# Minibinder design against RusA

The target was RusA from Planktothrix.

Target sequence: MIEKLIFPLPPSLNKIIASARSNPYKSAADKKAWTEDCEAICWGKTQFHSKVWLEVYWYLKRQIDPADNLPATLKPILDGMVRAEIIVDDSMKIIQPPIVTWFKVHKGESYVKVLVSDAPIYLGEPIKLPSILALRD

Starting binder sequence: SQEELQAEFLATAEAGAAELEAVQSKEELRAVVKKMRDAMKEMRRRGLDSAFVQRVANEALAPLVHEQMKNN

In silico complex, binder last:
Amino acid sequence: MIEKLIFPLPPSLNKIIASARSNPYKSAADKKAWTEDCEAICWGKTQFHSKVWLEVYWYLKRQIDPADNLPATLKPILDGMVRAEIIVDDSMKIIQPPIVTWFKVHKGESYVKVLVSDAPIYLGEPIKLPSILALRD
Amino acid sequence: SQEELQAEFLATAEAGAAELEAVQSKEELRAVVKKMRDAMKEMRRRGLDSAFVQRVANEALAPLVHEQMKNN
């Protein structure tokens, strides 16, 4: 089972820091609003009650520093998914190590695509993990 | 009873759907979504079958939420 979720791009780490320094009350309200918007997107989507495999795809209009900035964009997305019960929680017990990638887009707005599966996936396709015993020989 | 809880939640969801149709801003939409999420939690706490709660939300509320996100 694979579910696809599309989110507008939440703020980067640099934007969060700048906003918190400028107006911390508005920054907190904006963070809450992002989580609530992500939750709303998740309504009516497939729910998973087991551990899950995620793939996260960033589609970006502008070049940014991905290591420093992109992980912060996931927080409201994952919180929204938990609130909408798409996943049980966002712990390491539930979320298996995700595959992440990014692309530059030349048209439209930046966005985030999340694939959620109850089985291992690679680039949107189900996979079988190789047996360690089969690899010995 | 499950029947009494089901009727109560259906009425709550119908009222929520009407509120969703009337929203005029993203802030109003978020308030209704929060109200409905809280109602769903309360109905589950009171023993209403979780699959029924989720089905009502998916069928009666989710399409309106998504439509209003596009409009606002």
């Amino acid at each position: 089972m694979i579910e696809k979720l599309i989110f507008p791009l939440p703020p980067s780490l640099n934007k969060i820091i700048a906003s918190a320094r400028s107006n911390p009350y508005k920054s907190a309200a904006d963070k809450k609003a992002w989580t609530e918007d992500c939750e709303a997107i998740c309504w009516g989507k497939t729910q998973f009650h087991s551990k899950v495999w995620l793939e996260v795809y960033w589609y970006l209009k502008r070049q940014i520093d991905p290591a420093d900035n992109l992980p912060a964009t996931l927080k409201p997305i994952l919180d929204g998914m938990v609130r909408a019960e798409i996943i049980v929680d966002d712990s390491m017990k539930i979320i298996q190590p995700p595959i992440v990638t990014w692309f530059k887009v030349h048209k439209g707005e930046s966005y985030v695509k999340v694939l959620v599966s109850d089985a291992p996936i690679y680039l949107g396709e189900p996979i079988k993990l190789p047996s360690i015993l089969a690899l010995r020989d | 009873s499950q029947e009494e809880l089901q009727a109560e939640f259906l009425a709550t969801a119908e009222a929520g759907a009407a509120e969703l149709e009337a929203v005029q801003s993203k802030e109003e939409l978020r308030a209704v979504v929060k109200k409905m999420r809280d109602a769903m939690k309360e109905m589950r706490r009171r023993g209403l079958d979780s699959a029924f709660v989720q089905r009502v939300a998916n069928e009666a509320l989710a399409p309106l939420v998504h439509e209003q996100m596009k409009n606002n």

All structures and binding outcomes here were predicted by computation, and none was measured.

## Trial 1: Val33→Ala + Arg44→Tyr + Gln54→Asp + His66→Ala

The starting design was the first reference. On its helix 2, Val33 packed against target Trp43 and Arg44 formed a salt bridge with target Glu85. On helix 3, Gln54 hydrogen-bonded to target Gln47, and His66 to the target backbone at Ala40, Ile41 and Trp43.

Incorporating these mutations was predicted to reduce affinity sharply. No reliable bound structure emerged. Giving up nonpolar packing, a charge pair and hydrogen bonds together was probably too costly, though no single mutation could be blamed.

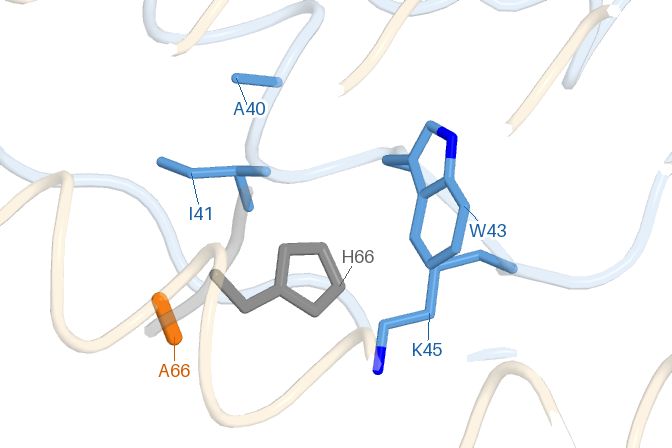
His66→Ala near target Ala40, Ile41, Trp43 and Lys45, with the old side chain gray, the new one orange and target residues blue. Dashes in these pictures mark polar contacts in a single prediction; the description keeps to bonds found in a majority of the models.

## Trial 2: Lys26→Asn

Binder Lys26, on helix 2, only grazed target Asp37.

The mutation lowered predicted affinity steeply, and the binder could not be placed with confidence. So faint a contact hardly explained the loss, although lysine's positive charge may have mattered near this acidic residue.

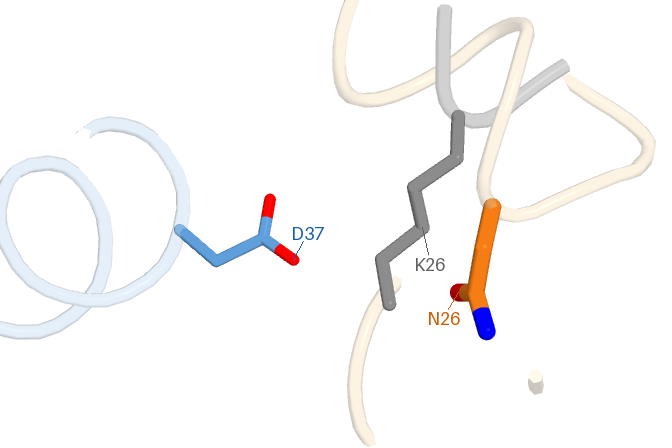
Lys26→Asn beside target Asp37.

## Trial 3: Asp49→Ser

Binder Asp49 sat in the loop before helix 3, with no lasting target contact.

Against RusA, the variant was predicted to bind about as well as the reference, and was not kept. Serine also stayed clear of the target, which likely made the lost charge unimportant.

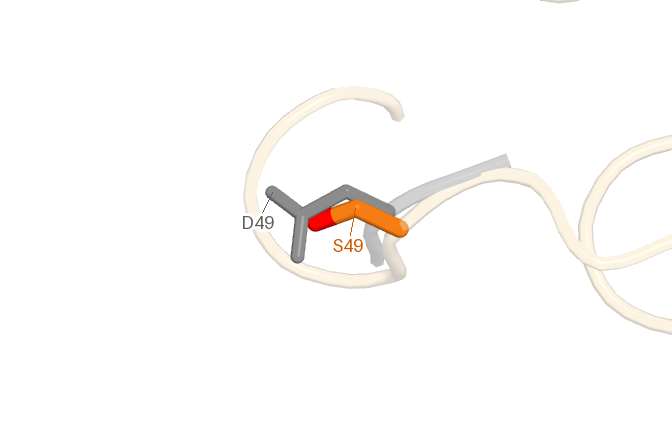
Asp49→Ser, with no target residue close enough to draw.

## Trial 4: Gln54→Thr

Binder Gln54 lay against Gln47 in a target loop and hydrogen-bonded to it.

The variant's predicted engagement with the target intensified, and it became the reference. The shorter threonine gave up the hydrogen bond and merely brushed target Gln47 and Glu85. The contacts did not explain the gain, but the original bond appeared dispensable.

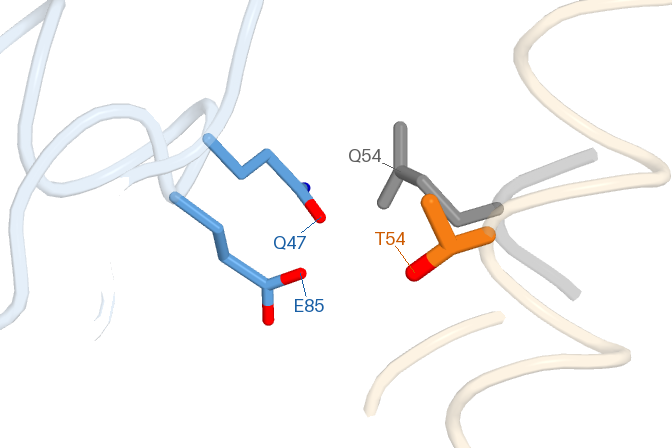
Gln54→Thr near target Gln47 and Glu85.

## Trial 5: Lys26→Val + Leu61→Lys + Ala62→Ser + His66→Glu

Binder Lys26 lightly touched target Asp37. On helix 3, Leu61 and Ala62 packed against target Trp43, while His66 hydrogen-bonded to the nearby target backbone.

The predicted outcome was a strongly destabilized complex, with no dependable binding geometry. Lysine and serine would have made the surface facing the tryptophan more polar, and glutamate cannot donate hydrogen bonds as histidine does. However, replacing Lys26 had already been costly alone, so the cause remained open.

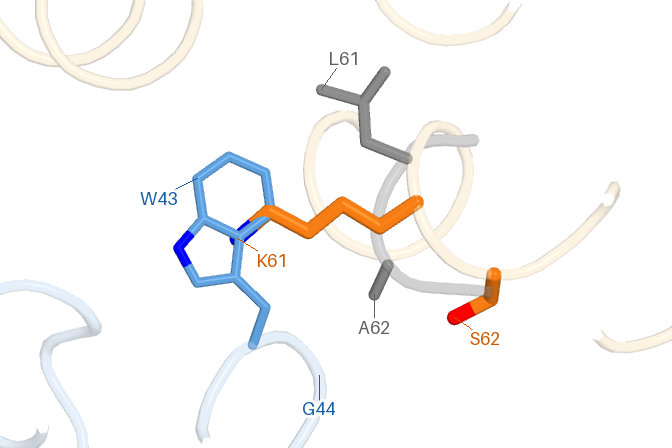
Leu61→Lys + Ala62→Ser, laid onto the earlier design's pose near target Trp43 and Gly44.

## Trial 6: Arg37→Asp

Binder Arg37, on helix 2, packed against target Glu39 and Arg83. It formed a salt bridge with the glutamate while sitting close to the arginine's like charge.

With Arg37→Asp, the binder ranked far below the reference in predicted binding. Its position on the target became uncertain. Reversing the charge probably turned attraction to Glu39 into repulsion, and aspartate lacked arginine's long packing surface.

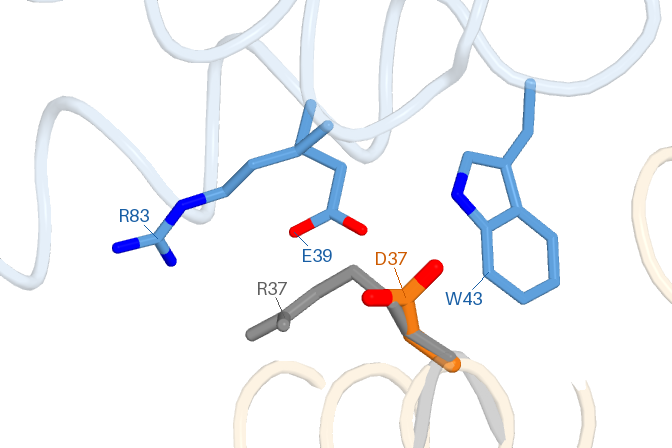
Arg37→Asp, laid onto the earlier design's pose near target Glu39, Trp43 and Arg83.

## Trial 7: Lys70→Ala

Binder Lys70, near the end of helix 3, had no persistent contact with the target.

Incorporating Lys70→Ala was predicted to leave affinity essentially unaltered, so the reference stood. Alanine made no contact either, suggesting that this lysine contributed little to the interface.

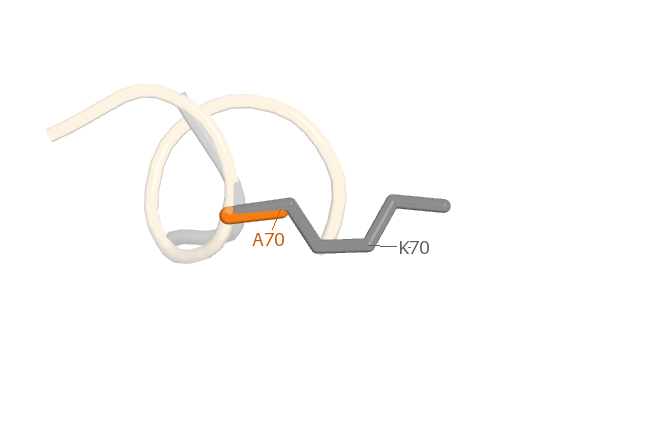
Lys70→Ala, with no target residue within drawing range.

## Trial 8: Lys34→Arg + Arg44→Gln + Ala62→Ile + Met69→Ser

On binder helix 2, Lys34 skimmed target Glu36 and Arg44 paired with target Glu85. On helix 3, Ala62 rested on target Trp43, and Met69 on target Ala40 and Ile41.

Together, these mutations greatly lowered predicted affinity. No convincing complex was obtained. Glutamine removed a charge, isoleucine may have crowded the tryptophan, and serine offered little nonpolar surface, but their effects could not be separated.

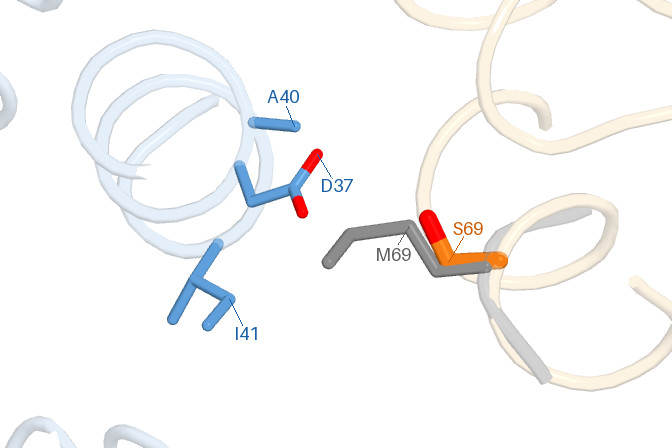
Met69→Ser, laid onto the earlier design's pose near target Asp37, Ala40 and Ile41.

## Trial 9: Ala18→Arg + Glu21→Arg + Val33→Met + Met36→Arg

Binder Ala18 and Glu21 lay on helix 1, off the interface. Val33 and Met36, on helix 2, both packed against target Trp43.

The variant was predicted to be a much worse binder than the reference. The helix 1 arginines made no steady contact, Met33 moved onto target Glu39 and Ala40, and Arg36 scarcely reached Trp43. Binder Met40 also lost Trp43, and Met69 lost target Ile41. Disruption of the nonpolar pocket around the tryptophan was the likeliest cause.

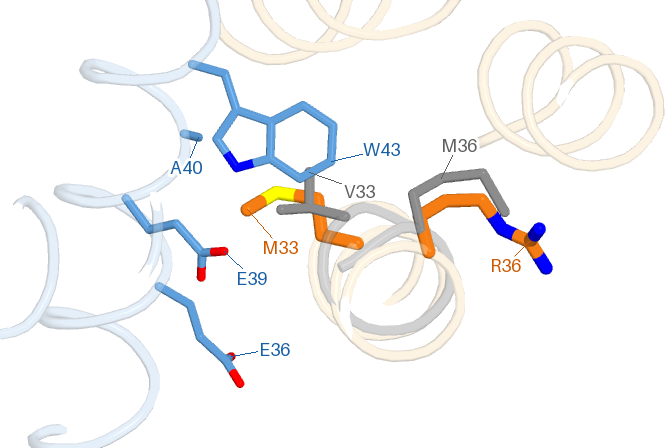
Val33→Met + Met36→Arg near target Glu36, Glu39, Ala40 and Trp43.

## Trial 10: Val33→Ile + Asp38→Leu + Thr54→Arg + Ala57→Val

Binder Val33 packed on target Trp43, and Thr54 lightly touched target Gln47 and Glu85. Asp38 on helix 2 and Ala57 on helix 3 had no regular target contacts.

The variant's engagement with the target was computed to strengthen, and all four mutations entered the reference. Ile33 kept Trp43 and added target Glu39 and Ala40, while Val57 newly packed on Trp43. Arg54 lay against Gln47, formed a salt bridge with Glu85 and hydrogen-bonded to the target backbone at Lys45 and Ala84. Leu38 made no contact, and binder Lys34 came near the like charge of target Lys32.

Fuller packing around the tryptophan and arginine's reach into the target loops may both have helped, though neither was tested alone.

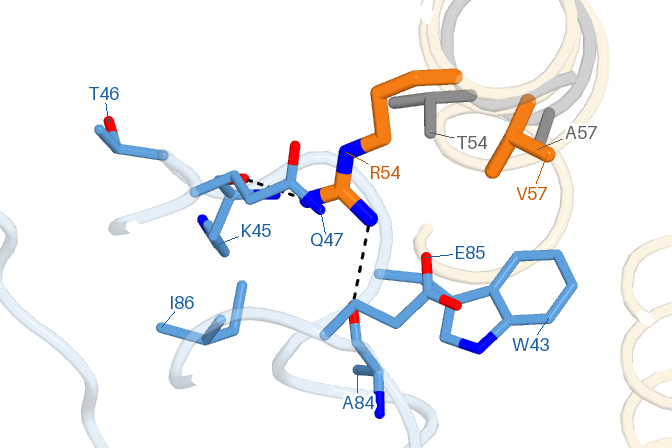
Thr54→Arg + Ala57→Val near target Trp43, Lys45, Thr46, Gln47, Ala84 and Glu85.

## Trial 11: Ser50→Asn

Binder Ser50, at the start of helix 3, did not consistently touch the target.

The outcome was a complex of about the same predicted stability, and the mutation was not retained. Asparagine gained a hydrogen bond to target Gln47. At the interface edge, such a bond may do little more than replace one with water.

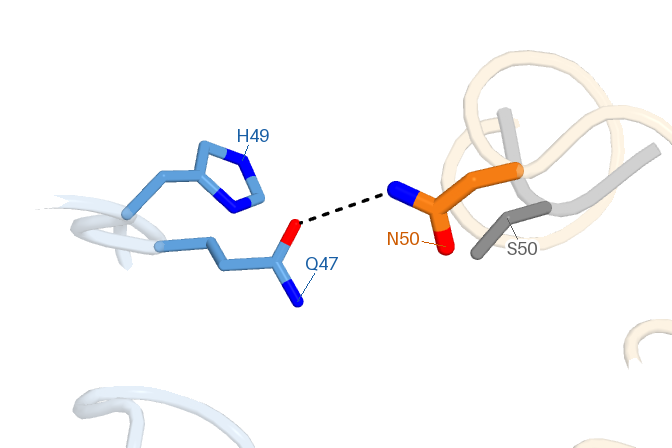
Ser50→Asn near target Gln47 and His49.

## Trial 12: Glu14→Gln

Binder Glu14 lay on helix 1 without a stable target contact.

With Glu14→Gln, the binder ranked alongside the reference in predicted binding, and did not replace it. Glutamine likewise stayed off the target, so the charge here seemed to matter little.

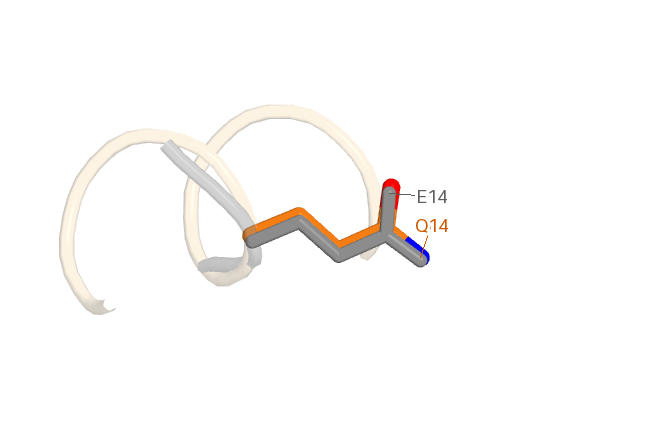
Glu14→Gln, with no target residue near enough to show.

## Trial 13: Ala62→Val

The small methyl group of binder Ala62 packed against target Trp43.

Incorporating Ala62→Val was predicted to reduce affinity, and it was dropped. Valine touched both Trp43 and target Gly44, but binder Met36 and Met40 lost their packing on the tryptophan. Binder Arg54 traded its hydrogen bond to the target Lys45 backbone for one to Gln47. The branched side chain probably took up too much room and displaced helix 2 from Trp43.

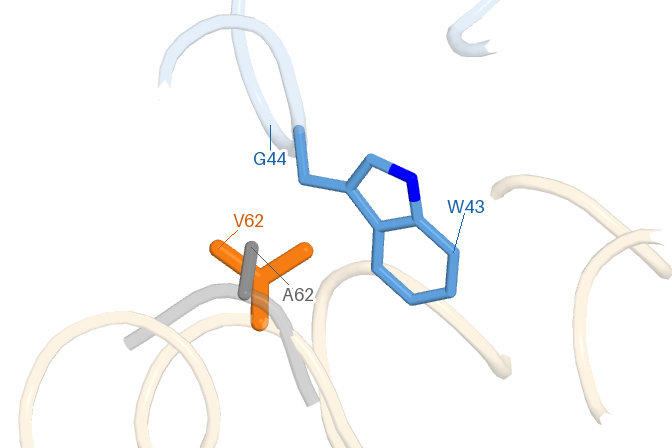
Ala62→Val beside target Trp43 and Gly44.

## Trial 14: Met69→Tyr

Binder Met69, late in helix 3, covered target Ala40 and Ile41.

The mutation kept predicted affinity roughly unchanged and was not carried forward. Tyrosine retained Ile41 and packed on target Asp37 in place of Ala40. Binder Arg54 gained a hydrogen bond to target Gln47, while His66 lost its bond to the Ala40 backbone. These exchanges apparently balanced out.

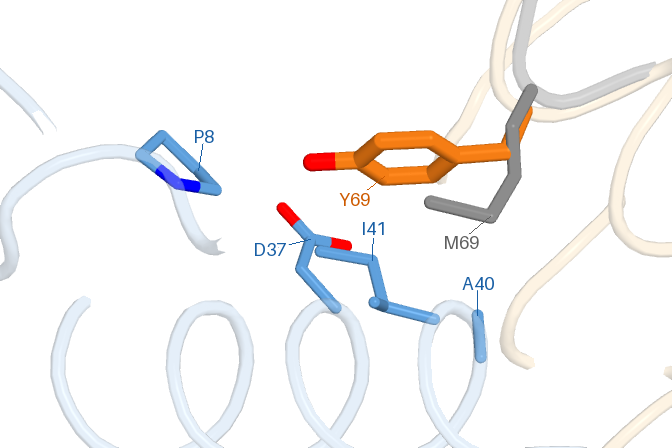
Met69→Tyr near target Pro8, Asp37, Ala40 and Ile41.

## Trial 15: Arg44→Lys

Binder Arg44 formed a salt bridge with target Glu85, a partner it shared with binder Arg54.

The variant was predicted to bind RusA better than the reference, and took its place. Lysine preserved the salt bridge, whereas Arg54 lost its own. A smaller charged group may have eased crowding around Glu85, but the contacts gave no clear explanation.

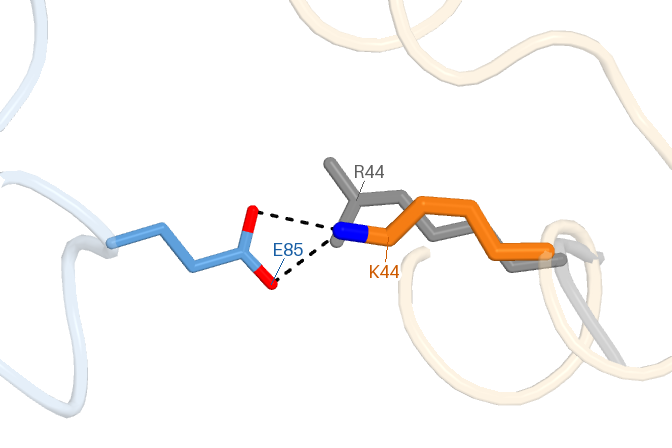
Arg44→Lys beside target Glu85.

## Trial 16: Arg37→Asp

This mutation was revisited in the updated reference, where binder Arg37 still packed on target Glu39 and Arg83 and formed a salt bridge with Glu39.

The variant's predicted engagement with the target faded drastically. This time a bound structure was obtained, in which the aspartate paired with Arg83 but faced the negative charges of target Glu36 and Glu39. Binder Ile33 and Leu61 lost their packing on target Trp43, and Arg30 lost Glu36.

Elsewhere, binder Lys41 approached the like charge of Arg83, Asn58 hydrogen-bonded to the target Gly44 backbone, and His66 packed on target Ile41. Repulsion from the glutamates and looser packing on the tryptophan likely outweighed the new interactions.

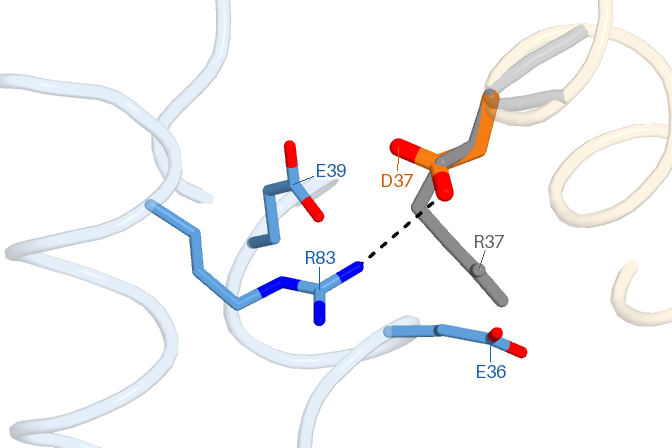
Arg37→Asp, with the old binder laid onto the new pose near target Glu36, Glu39 and Arg83.

## Final design

The best design came from trial 15 and differed from the start by Val33→Ile + Asp38→Leu + Arg44→Lys + Gln54→Arg + Ala57→Val. It was predicted to bind far better than the starting design, with a confidently modelled interface.

Final binder sequence: SQEELQAEFLATAEAGAAELEAVQSKEELRAVIKKMRLAMKEMKRRGLDSAFVRRVVNEALAPLVHEQMKNN

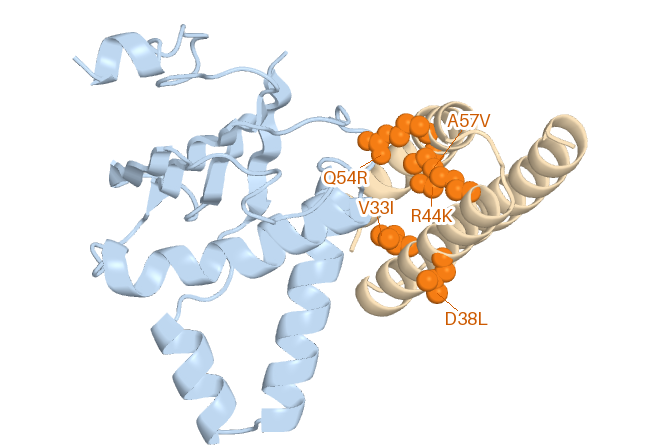
The whole final complex, with the target pale blue, the binder pale orange and side chains that differ from the start as orange spheres.

## What RusA wants from a binder

The predictions favored a close-fitting nonpolar pocket around target Trp43, formed in the final design by binder Ile33, Met40, Val57, Leu61, Ala62 and Val65. Position 62 did better with alanine than with valine. Beside the pocket, binder His66 hydrogen-bonded to the target backbone, and position 69 accepted either methionine or tyrosine against target Ile41.

Around this core, the predictions favored positive binder residues facing the target's acidic ones: Lys26 and Arg30 toward Asp37, Arg37 toward Glu39, and lysine in preference to arginine at 44 toward Glu85. Lys26, at first a marginal contact, formed a salt bridge in the final model. Binder Arg54 reached the backbone of the target loops, although its benefit was seen only alongside other mutations.

Single mutations at binder positions 14, 49, 50 and 70 made little predicted difference. The changes to avoid were losing the charge at binder 26, reversing it at 37, adding bulk at 62 and, on the weaker evidence of combined mutations, putting charged or polar side chains against target Trp43.